# Nanobody variants against a Pseudomonadota RNA methyltransferase

The starting design was a 118-residue nanobody (VHH) that could not be placed reliably on its target, an RNA methyltransferase from Pseudomonadota. All structures and outcomes here come from computed predictions of the interface, not from measurements.

Target sequence: MCLGIPMQVVEVDGAFAWCEGRGRRERLNILWLGETSPGDWVYAVLGQAREKLTEQRVAEINLALDGLAAALQGETNLDAYFPDLTPPR

Starting design: EVQLVESGGGLVQPGRSLTLSCAASGFTVSNDDMGWYRQAPGKQRELVAAIVGESTSYADSVKGRFTISRDNAKNSIYLQMNSLRPEDTALYYCARLRVVNKKAKLVWGQGTQVTVSS

In silico complex, binder last:
């Protein structure tokens, strides 16, 4: 069971694409997406691009991943990283 | 003039089998990456099976039940669907993946309906 990360497509090469995100550069299988262009944001899991992401979704996922990283470094207040878990209502 | 024509869909009882066919024209299937996708009512289209070169890939939900194959003499790909379940009910599309102007693009067929119901 692996968490996915947002990555941006840089170059398409047949059924694969070179993608970059969160300090990584990876060659991802894009068969699950179908149509894919440079500049697209994708959810990368285990060498596969599983779905396209909007820029808003990318920001949400990266914020959550940043909060996870902060928690692993011993931070105790994570509200800023998980706004969906601290609704105003 | 690239065309993909799916056939072989129908209404079947759970546990039965169907073979879907996809006849291609305007290109040679042996040279391209191709696949079968499906879309159930109210759901997003999902990959079912793909052929990339000589390798095949399957969605986890169909592994062991479905087999994709290619017949270069008939310029066609097939999907053998065994042990069908009601959740396999969907419109099944044949698709060709190609790179055009640095983008991956899909050419779709019209789809063939598979309905698995008592």
């Amino acid at each position: 069971m692996c968490l996915g990360i947002p990555m941006q497509v840089v170059e398409v090469d047949g059924a694969f694409a070179w993608c970059e995100g969160r300090g990584r550069r990876e060659r991802l299988n894009i068969l699950w997406l179908g149509e894919t262009s440079p500049g697209d944001w994708v959810y990368a899991v285990l060498g596969q691009a599983r779905e396209k992401l909007t820029e808003q979704r990318v920001a949400e996922i990266n914020l959550a991943l940043d909060g996870l990283a902060a928690a692993l470094q011993g931070e105790t207040n994570l509200d800023a990283y998980f706004p969906d878990l601290t609704p105003p209502r | 003039e690239v065309q993909l024509v799916e056939s072989g869909g129908g209404l079947v009882q759970p546990g039965r089998s169907l073979t879907l066919s996809c006849a291609a024209s305007g290109f040679t299937v042996s040279n391209d990456d191709m696949g079968w996708y499906r879309q159930a009512p109210g759901k997003q289209r999902e990959l079912v099976a793909a052929i990339v070169g000589e390798s095949t890939s399957y969605a986890d939900s169909v592994k062991g039940r479905f087999t994709i194959s290619r017949d270069n003499a008939k310029n066609s790909i097939y999907l053998q669907m065994n042990s069908l379940r009601p959740e396999d009910t969907a419109l099944y599309y044949c698709a060709r993946l190609r790179v055009v102007n640095k983008k991956a693009k899909l050419v779709w067929g019209q789809g063939t309906q598979v309905t698995v119901s008592s």

Numbering is sequential along each chain rather than by an antibody scheme. Mutations are always in the binder. Each variant was made from, and compared with, the best design up to that point, called the working design.

## 1. D33->W

D33 in CDR1, which had no assignable contacts, became tryptophan. The variant was a poorer predicted binder and was dropped. It still had no reliable position on the target, so contacts cannot explain the result.

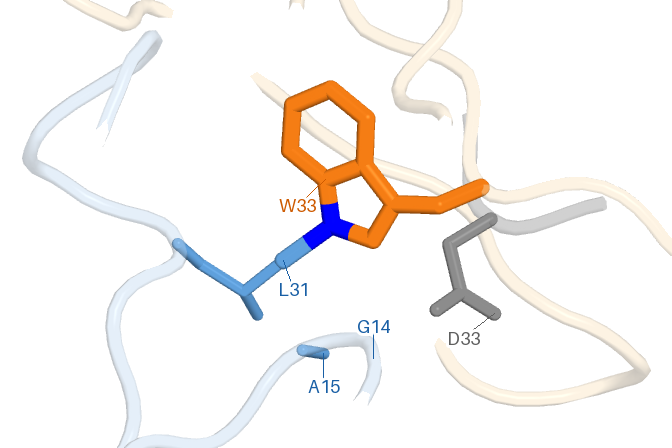
D33->W near target G14, A15 and L31, with the old side chain in gray, the new one in orange and target residues in blue. Throughout, dashed lines are the polar contacts of just the one model drawn; some don't hold up in repeat predictions, and the text doesn't count them.

## 2. L106->Y

L106 in CDR3, also without defined partners, became tyrosine. This was predicted to improve binding, and the variant became the working design. The nanobody now took a definite position, with Y106 against target loop residues G34 and E35. A flat ring probably suits the backbone exposed at a glycine.

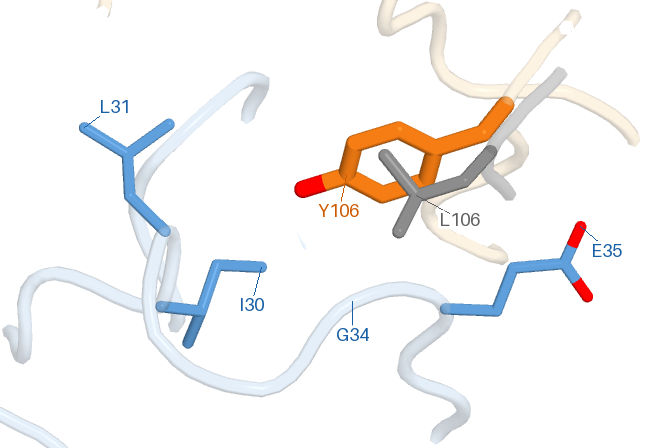
L106->Y with target I30, L31, G34 and E35.

## 3. V99->Y and A104->T

In CDR3, V99 lay against target G14, while A104 rested on target T36 and made a backbone-to-backbone hydrogen bond with it. Changing them to tyrosine and threonine was predicted to impair binding severely. The complex lost its defined arrangement, perhaps because one or both larger side chains fitted the target loops badly.

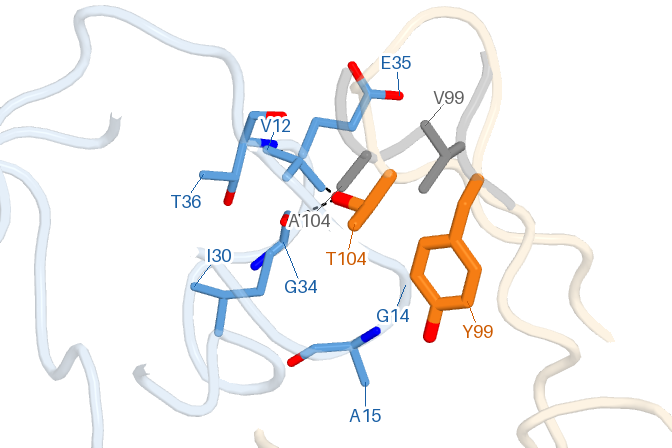
V99->Y and A104->T with target residues including G14, I30 and T36.

## 4. A104->Q

A104, the partner of target T36, was mutated alone to glutamine. The result was a far poorer predicted binder with no dependable placement. A polar amide may be hard to accommodate near nonpolar target V12 and I30.

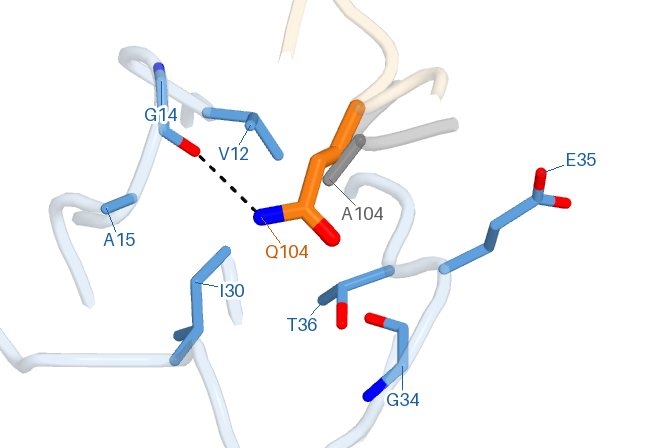
A104->Q with target residues including V12, I30 and T36.

## 5. Y58->W and K103->N

Y58 in CDR2 grazed target W32, and K103 in CDR3 leaned on target S37. Substituting tryptophan and asparagine was predicted to impair binding. N103 stayed against S37 and hydrogen-bonded to it, but W58 had no consistent partner, and binder V99 lost target G14. The new bond apparently did not offset the other changes.

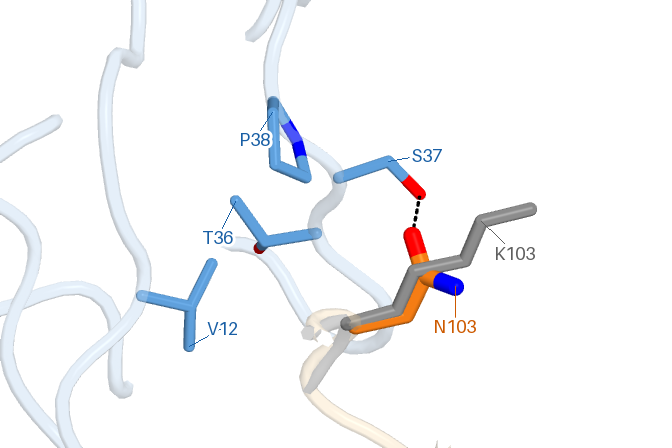
K103->N with target V12, T36, S37 and P38.

## 6. V52->E

V52 in CDR2, which sat against target A15 and L31, became glutamate. This gave a much poorer predicted binder that no longer settled on the target. Burying a charge against two nonpolar side chains was the likely cost.

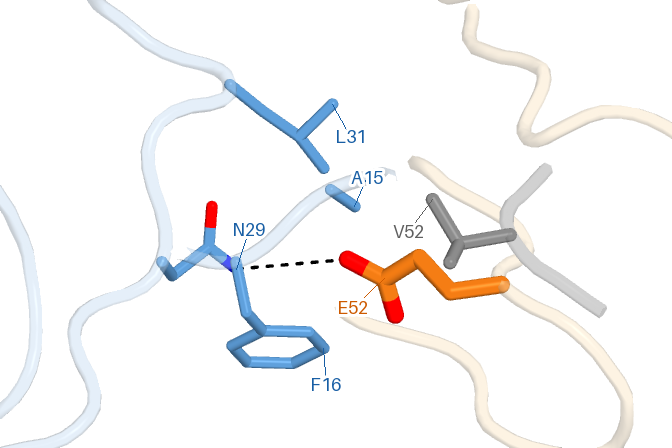
V52->E with target A15, F16, N29 and L31.

## 7. K102->F

K102 in CDR3 only brushed target V12 and P38. Phenylalanine in its place was predicted to impair binding. The ring made the same marginal contacts, and binder V99 came away from target G14. The mutation seems to have given up a charge without gaining any packing.

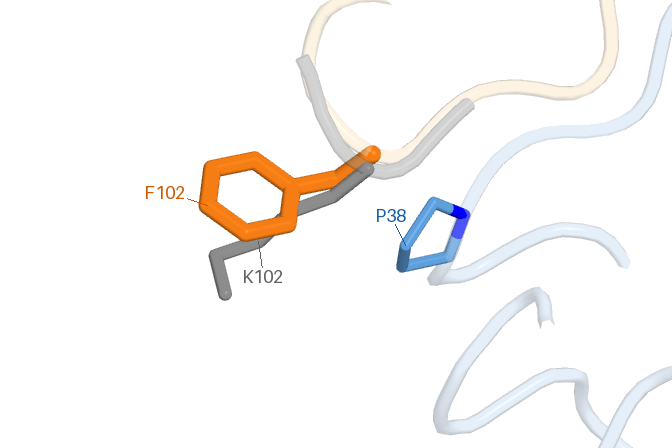
K102->F beside target P38.

## 8. S57->L

S57 in CDR2, in faint contact with target N29 and L31, became leucine. Predicted binding was essentially unchanged, and serine was kept. L57 reached those residues just as lightly, while binder A50 lost its packing against L31. Nonpolar bulk alone appeared to offer little here.

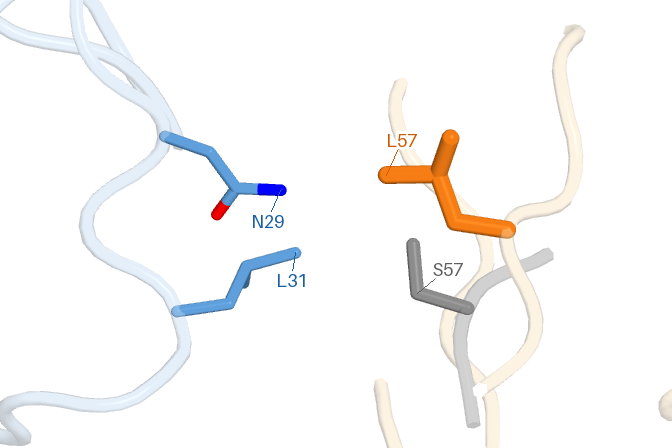
S57->L with target N29 and L31.

## 9. A104->L and Y106->H

A104 held target T36, and Y106 covered target G34 and E35. With leucine and histidine at these CDR3 positions, the variant was a far poorer predicted binder. No reliable complex emerged. The smaller, more polar histidine ring may have replaced tyrosine badly, though this variant did not separate the two mutations.

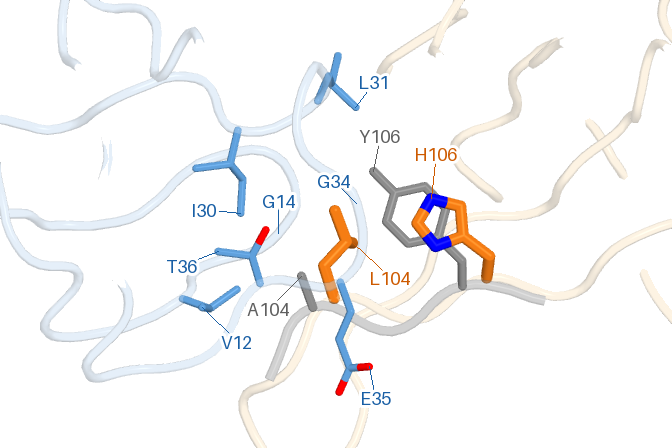
A104->L and Y106->H with target residues including I30, G34, E35 and T36.

## 10. K102->L

K102, at the fringe of target V12 and P38, became leucine. The mutation was predicted to impair binding, and the nanobody's placement became uncertain. Together with the phenylalanine result, this suggests that hydrophobic side chains do not suit this peripheral position.

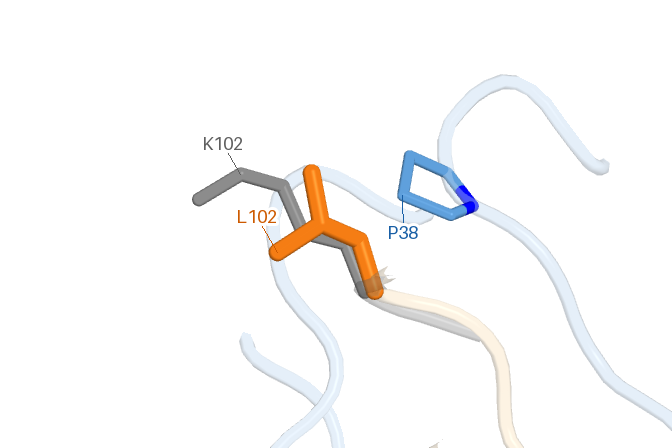
K102->L beside target P38.

## 11. S57->E and K102->R

S57 skimmed target N29 and L31, as K102 did target V12 and P38. Glutamate and arginine together made a better predicted binder, and both entered the working design. E57 now packed against L31, while R102 lightly reached target V10, V12 and P38. Longer side chains that remain comfortable in water may suit both sites, but neither mutation can be credited alone.

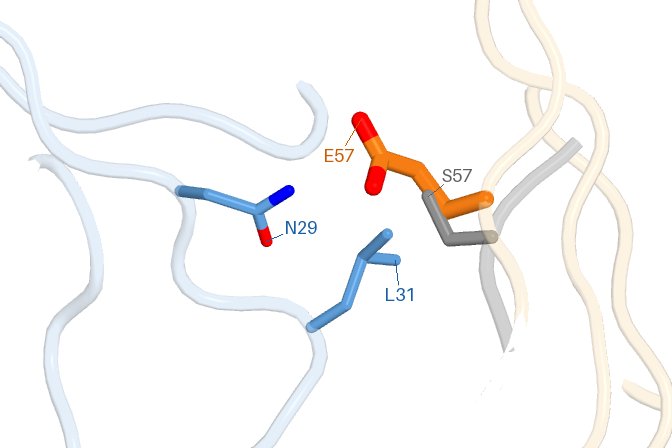
S57->E with target N29 and L31.

## 12. L97->A

L97 in CDR3, which rested on target A15, was shortened to alanine. This was predicted to impair binding greatly and left no well-defined complex. Leucine probably filled space that supported the interface or the shape of CDR3.

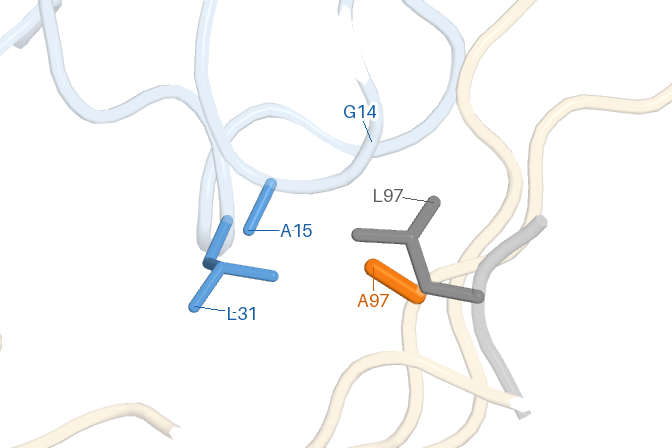
L97->A with target G14, A15 and L31.

## 13. Y58->W and A104->L

Y58 now had no persistent target contact, and A104 still lay on target T36. Mutating them to tryptophan and leucine produced a far better predicted binder, which became the working design.

L104 kept the backbone hydrogen bond to T36 and packed against target I30, while W58 just grazed target W32. Binder E57 gained a hydrogen bond to target N29, and binder L97 left target A15. The hydrophobic contact with I30 is a plausible contributor, although it was not isolated. Each mutation had appeared in a poorer predicted binder (variants 5 and 9), so the accompanying residues evidently mattered.

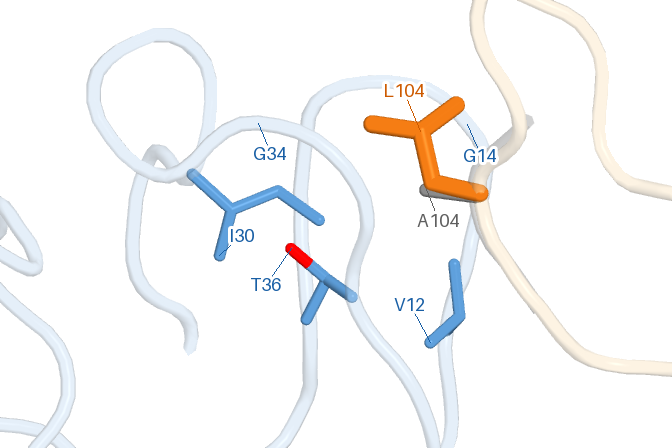
A104->L with target V12, G14, I30, G34 and T36.

## 14. A50->Y

A50 in CDR2, tucked against target L31, became tyrosine. The variant was a much poorer predicted binder. Y50 still met L31, binder L97 joined it there, and binder L104 added target V12 and G14. These gains do not explain the outcome, though the large ring may have strained the fit.

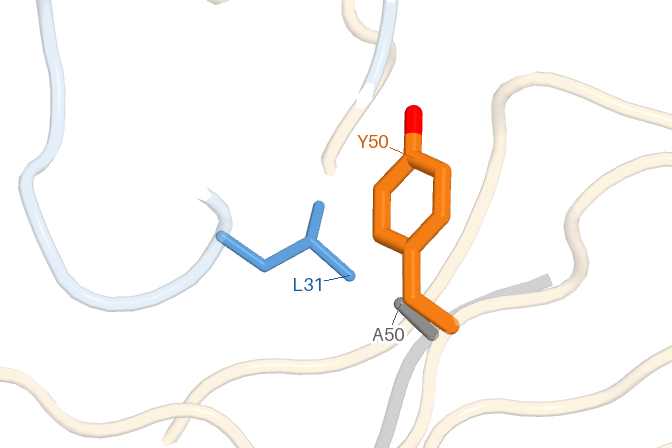
A50->Y beside target L31.

## 15. L97->Y

By this point L97 made only glancing contact with target L31. Tyrosine there was predicted to impair binding. Y97 packed against L31 and binder V99 reached target V12, but binder E57 lost its own contact with L31. The ring may have displaced a more useful interaction.

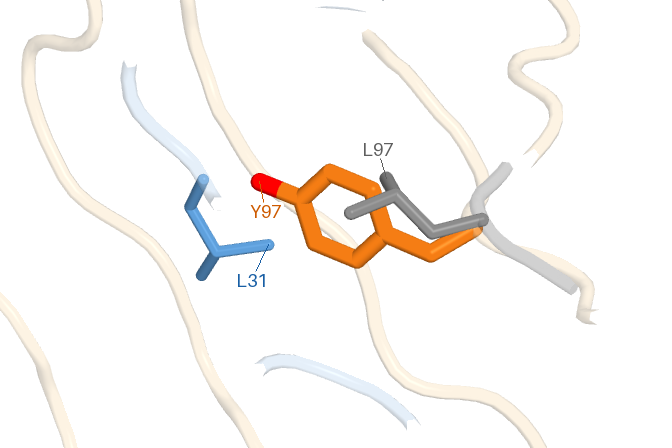
L97->Y beside target L31.

## 16. E57->M and R102->E

E57 hydrogen-bonded to target N29 and lay against target L31, while R102 now rested on target P38. Exchanging them for methionine and glutamate gave a poorer predicted binder. M57 traded both contacts for target F16, and E102 stayed on P38. The lost contacts at 57, the charge reversal at 102, or both could be responsible.

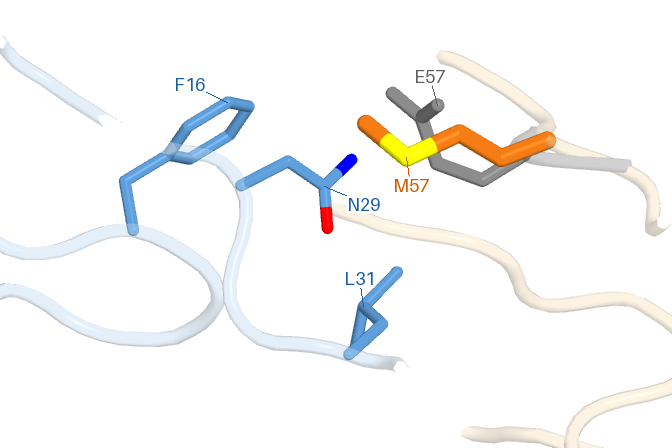
E57->M with target F16, N29 and L31.

## 17. D33->L and Y106->R

D33 in CDR1 scarcely reached target A15. Y106 lay over target G34 and E35 and hydrogen-bonded to the backbone of target L31. Introducing leucine and arginine was predicted to impair binding sharply, and the variant could not be positioned with confidence. Arginine probably could not stand in for the ring and hydroxyl, although L33 may also have contributed.

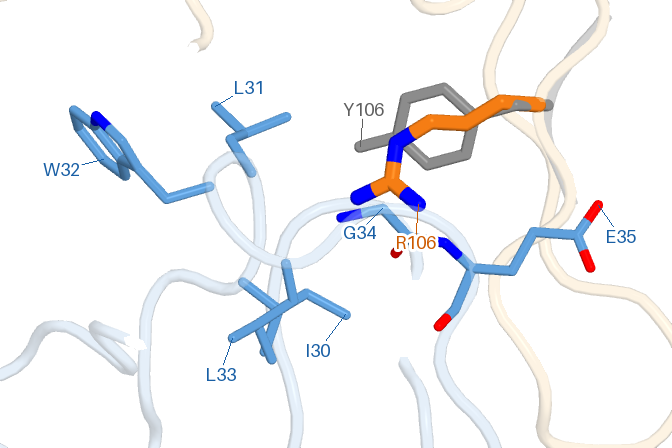
Y106->R, laid onto the earlier design's pose, with target residues including L31, G34 and E35.

## 18. E57->G and L104->F

E57 engaged target N29 and L31, and L104 engaged target I30 and the T36 backbone. Glycine and phenylalanine in their places made a far poorer predicted binder, with no settled placement. Glycine removes the hydrogen-bonding side chain and may loosen CDR2, while phenylalanine may be too bulky beside I30. Their effects could not be separated.

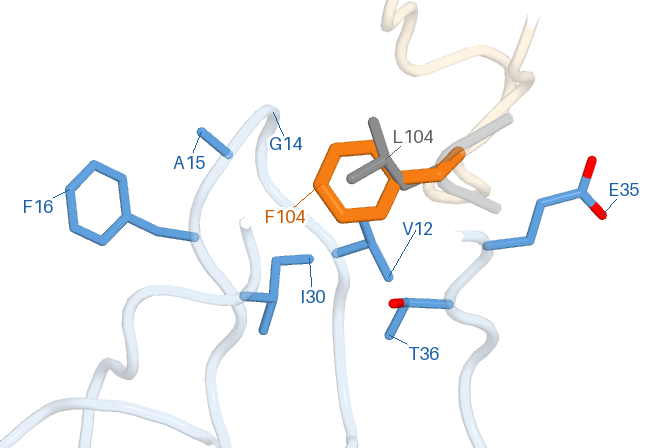
L104->F, laid onto the earlier design's pose, with target residues including V12, I30 and T36.

## 19. K103->Y

K103 in CDR3, lying against target S37, became tyrosine. This was predicted to impair binding heavily, and lysine was retained. Y103 still packed against S37, so the contacts do not account for the loss.

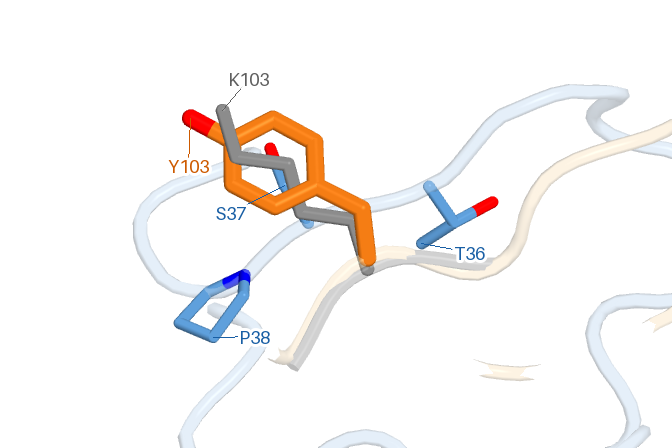
K103->Y with target T36, S37 and P38.

## The final design

Variant 13 was the best overall and a far better predicted binder than the start. It carried S57->E, Y58->W, K102->R, A104->L and L106->Y, and its interface was modelled with confidence.

Final design: EVQLVESGGGLVQPGRSLTLSCAASGFTVSNDDMGWYRQAPGKQRELVAAIVGESTEWADSVKGRFTISRDNAKNSIYLQMNSLRPEDTALYYCARLRVVNRKLKYVWGQGTQVTVSS

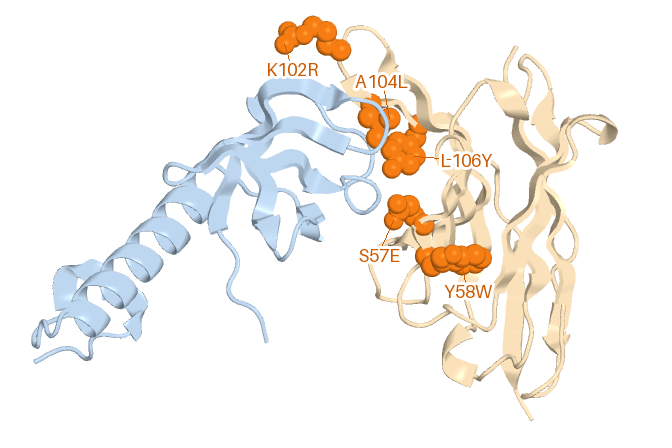
The final complex, with the target in pale blue, the binder in pale orange and side chains that differ from the start as orange spheres.

## What this target wants from a binder

The predictions favor a binder that surrounds target L31 and runs CDR3 along the loop through target P38. Binder L47, A50 and E57 all packed against L31, with framework L47 also meeting target W32. Framework Y37 and CDR3 Y106 hydrogen-bonded to the L31 backbone.

In CDR2, the favored side chains are a small one at 50, a nonpolar one at 52 against target A15, and glutamate at 57 to reach target N29. Tryptophan at 58 made little contact, and its own contribution is unknown.

In CDR3, tyrosine at 106, lying over target G34 and E35, has the clearest support because it was introduced alone. Leucine appears to suit 104, reaching target I30 while its backbone pairs with target T36. Leucine was also preferred to alanine or tyrosine at 97. Long, basic residues fared best at 102 and 103, against target P38 and S37. Binder K105, which was never varied, formed a salt bridge with target E35.

The predictions argue against a negative charge at 52, glutamine at 104, large rings at 33, 50 or 103, and hydrophobic residues at 102. Extra contacts alone were a poor guide, since several variants gained them and were still poorer predicted binders.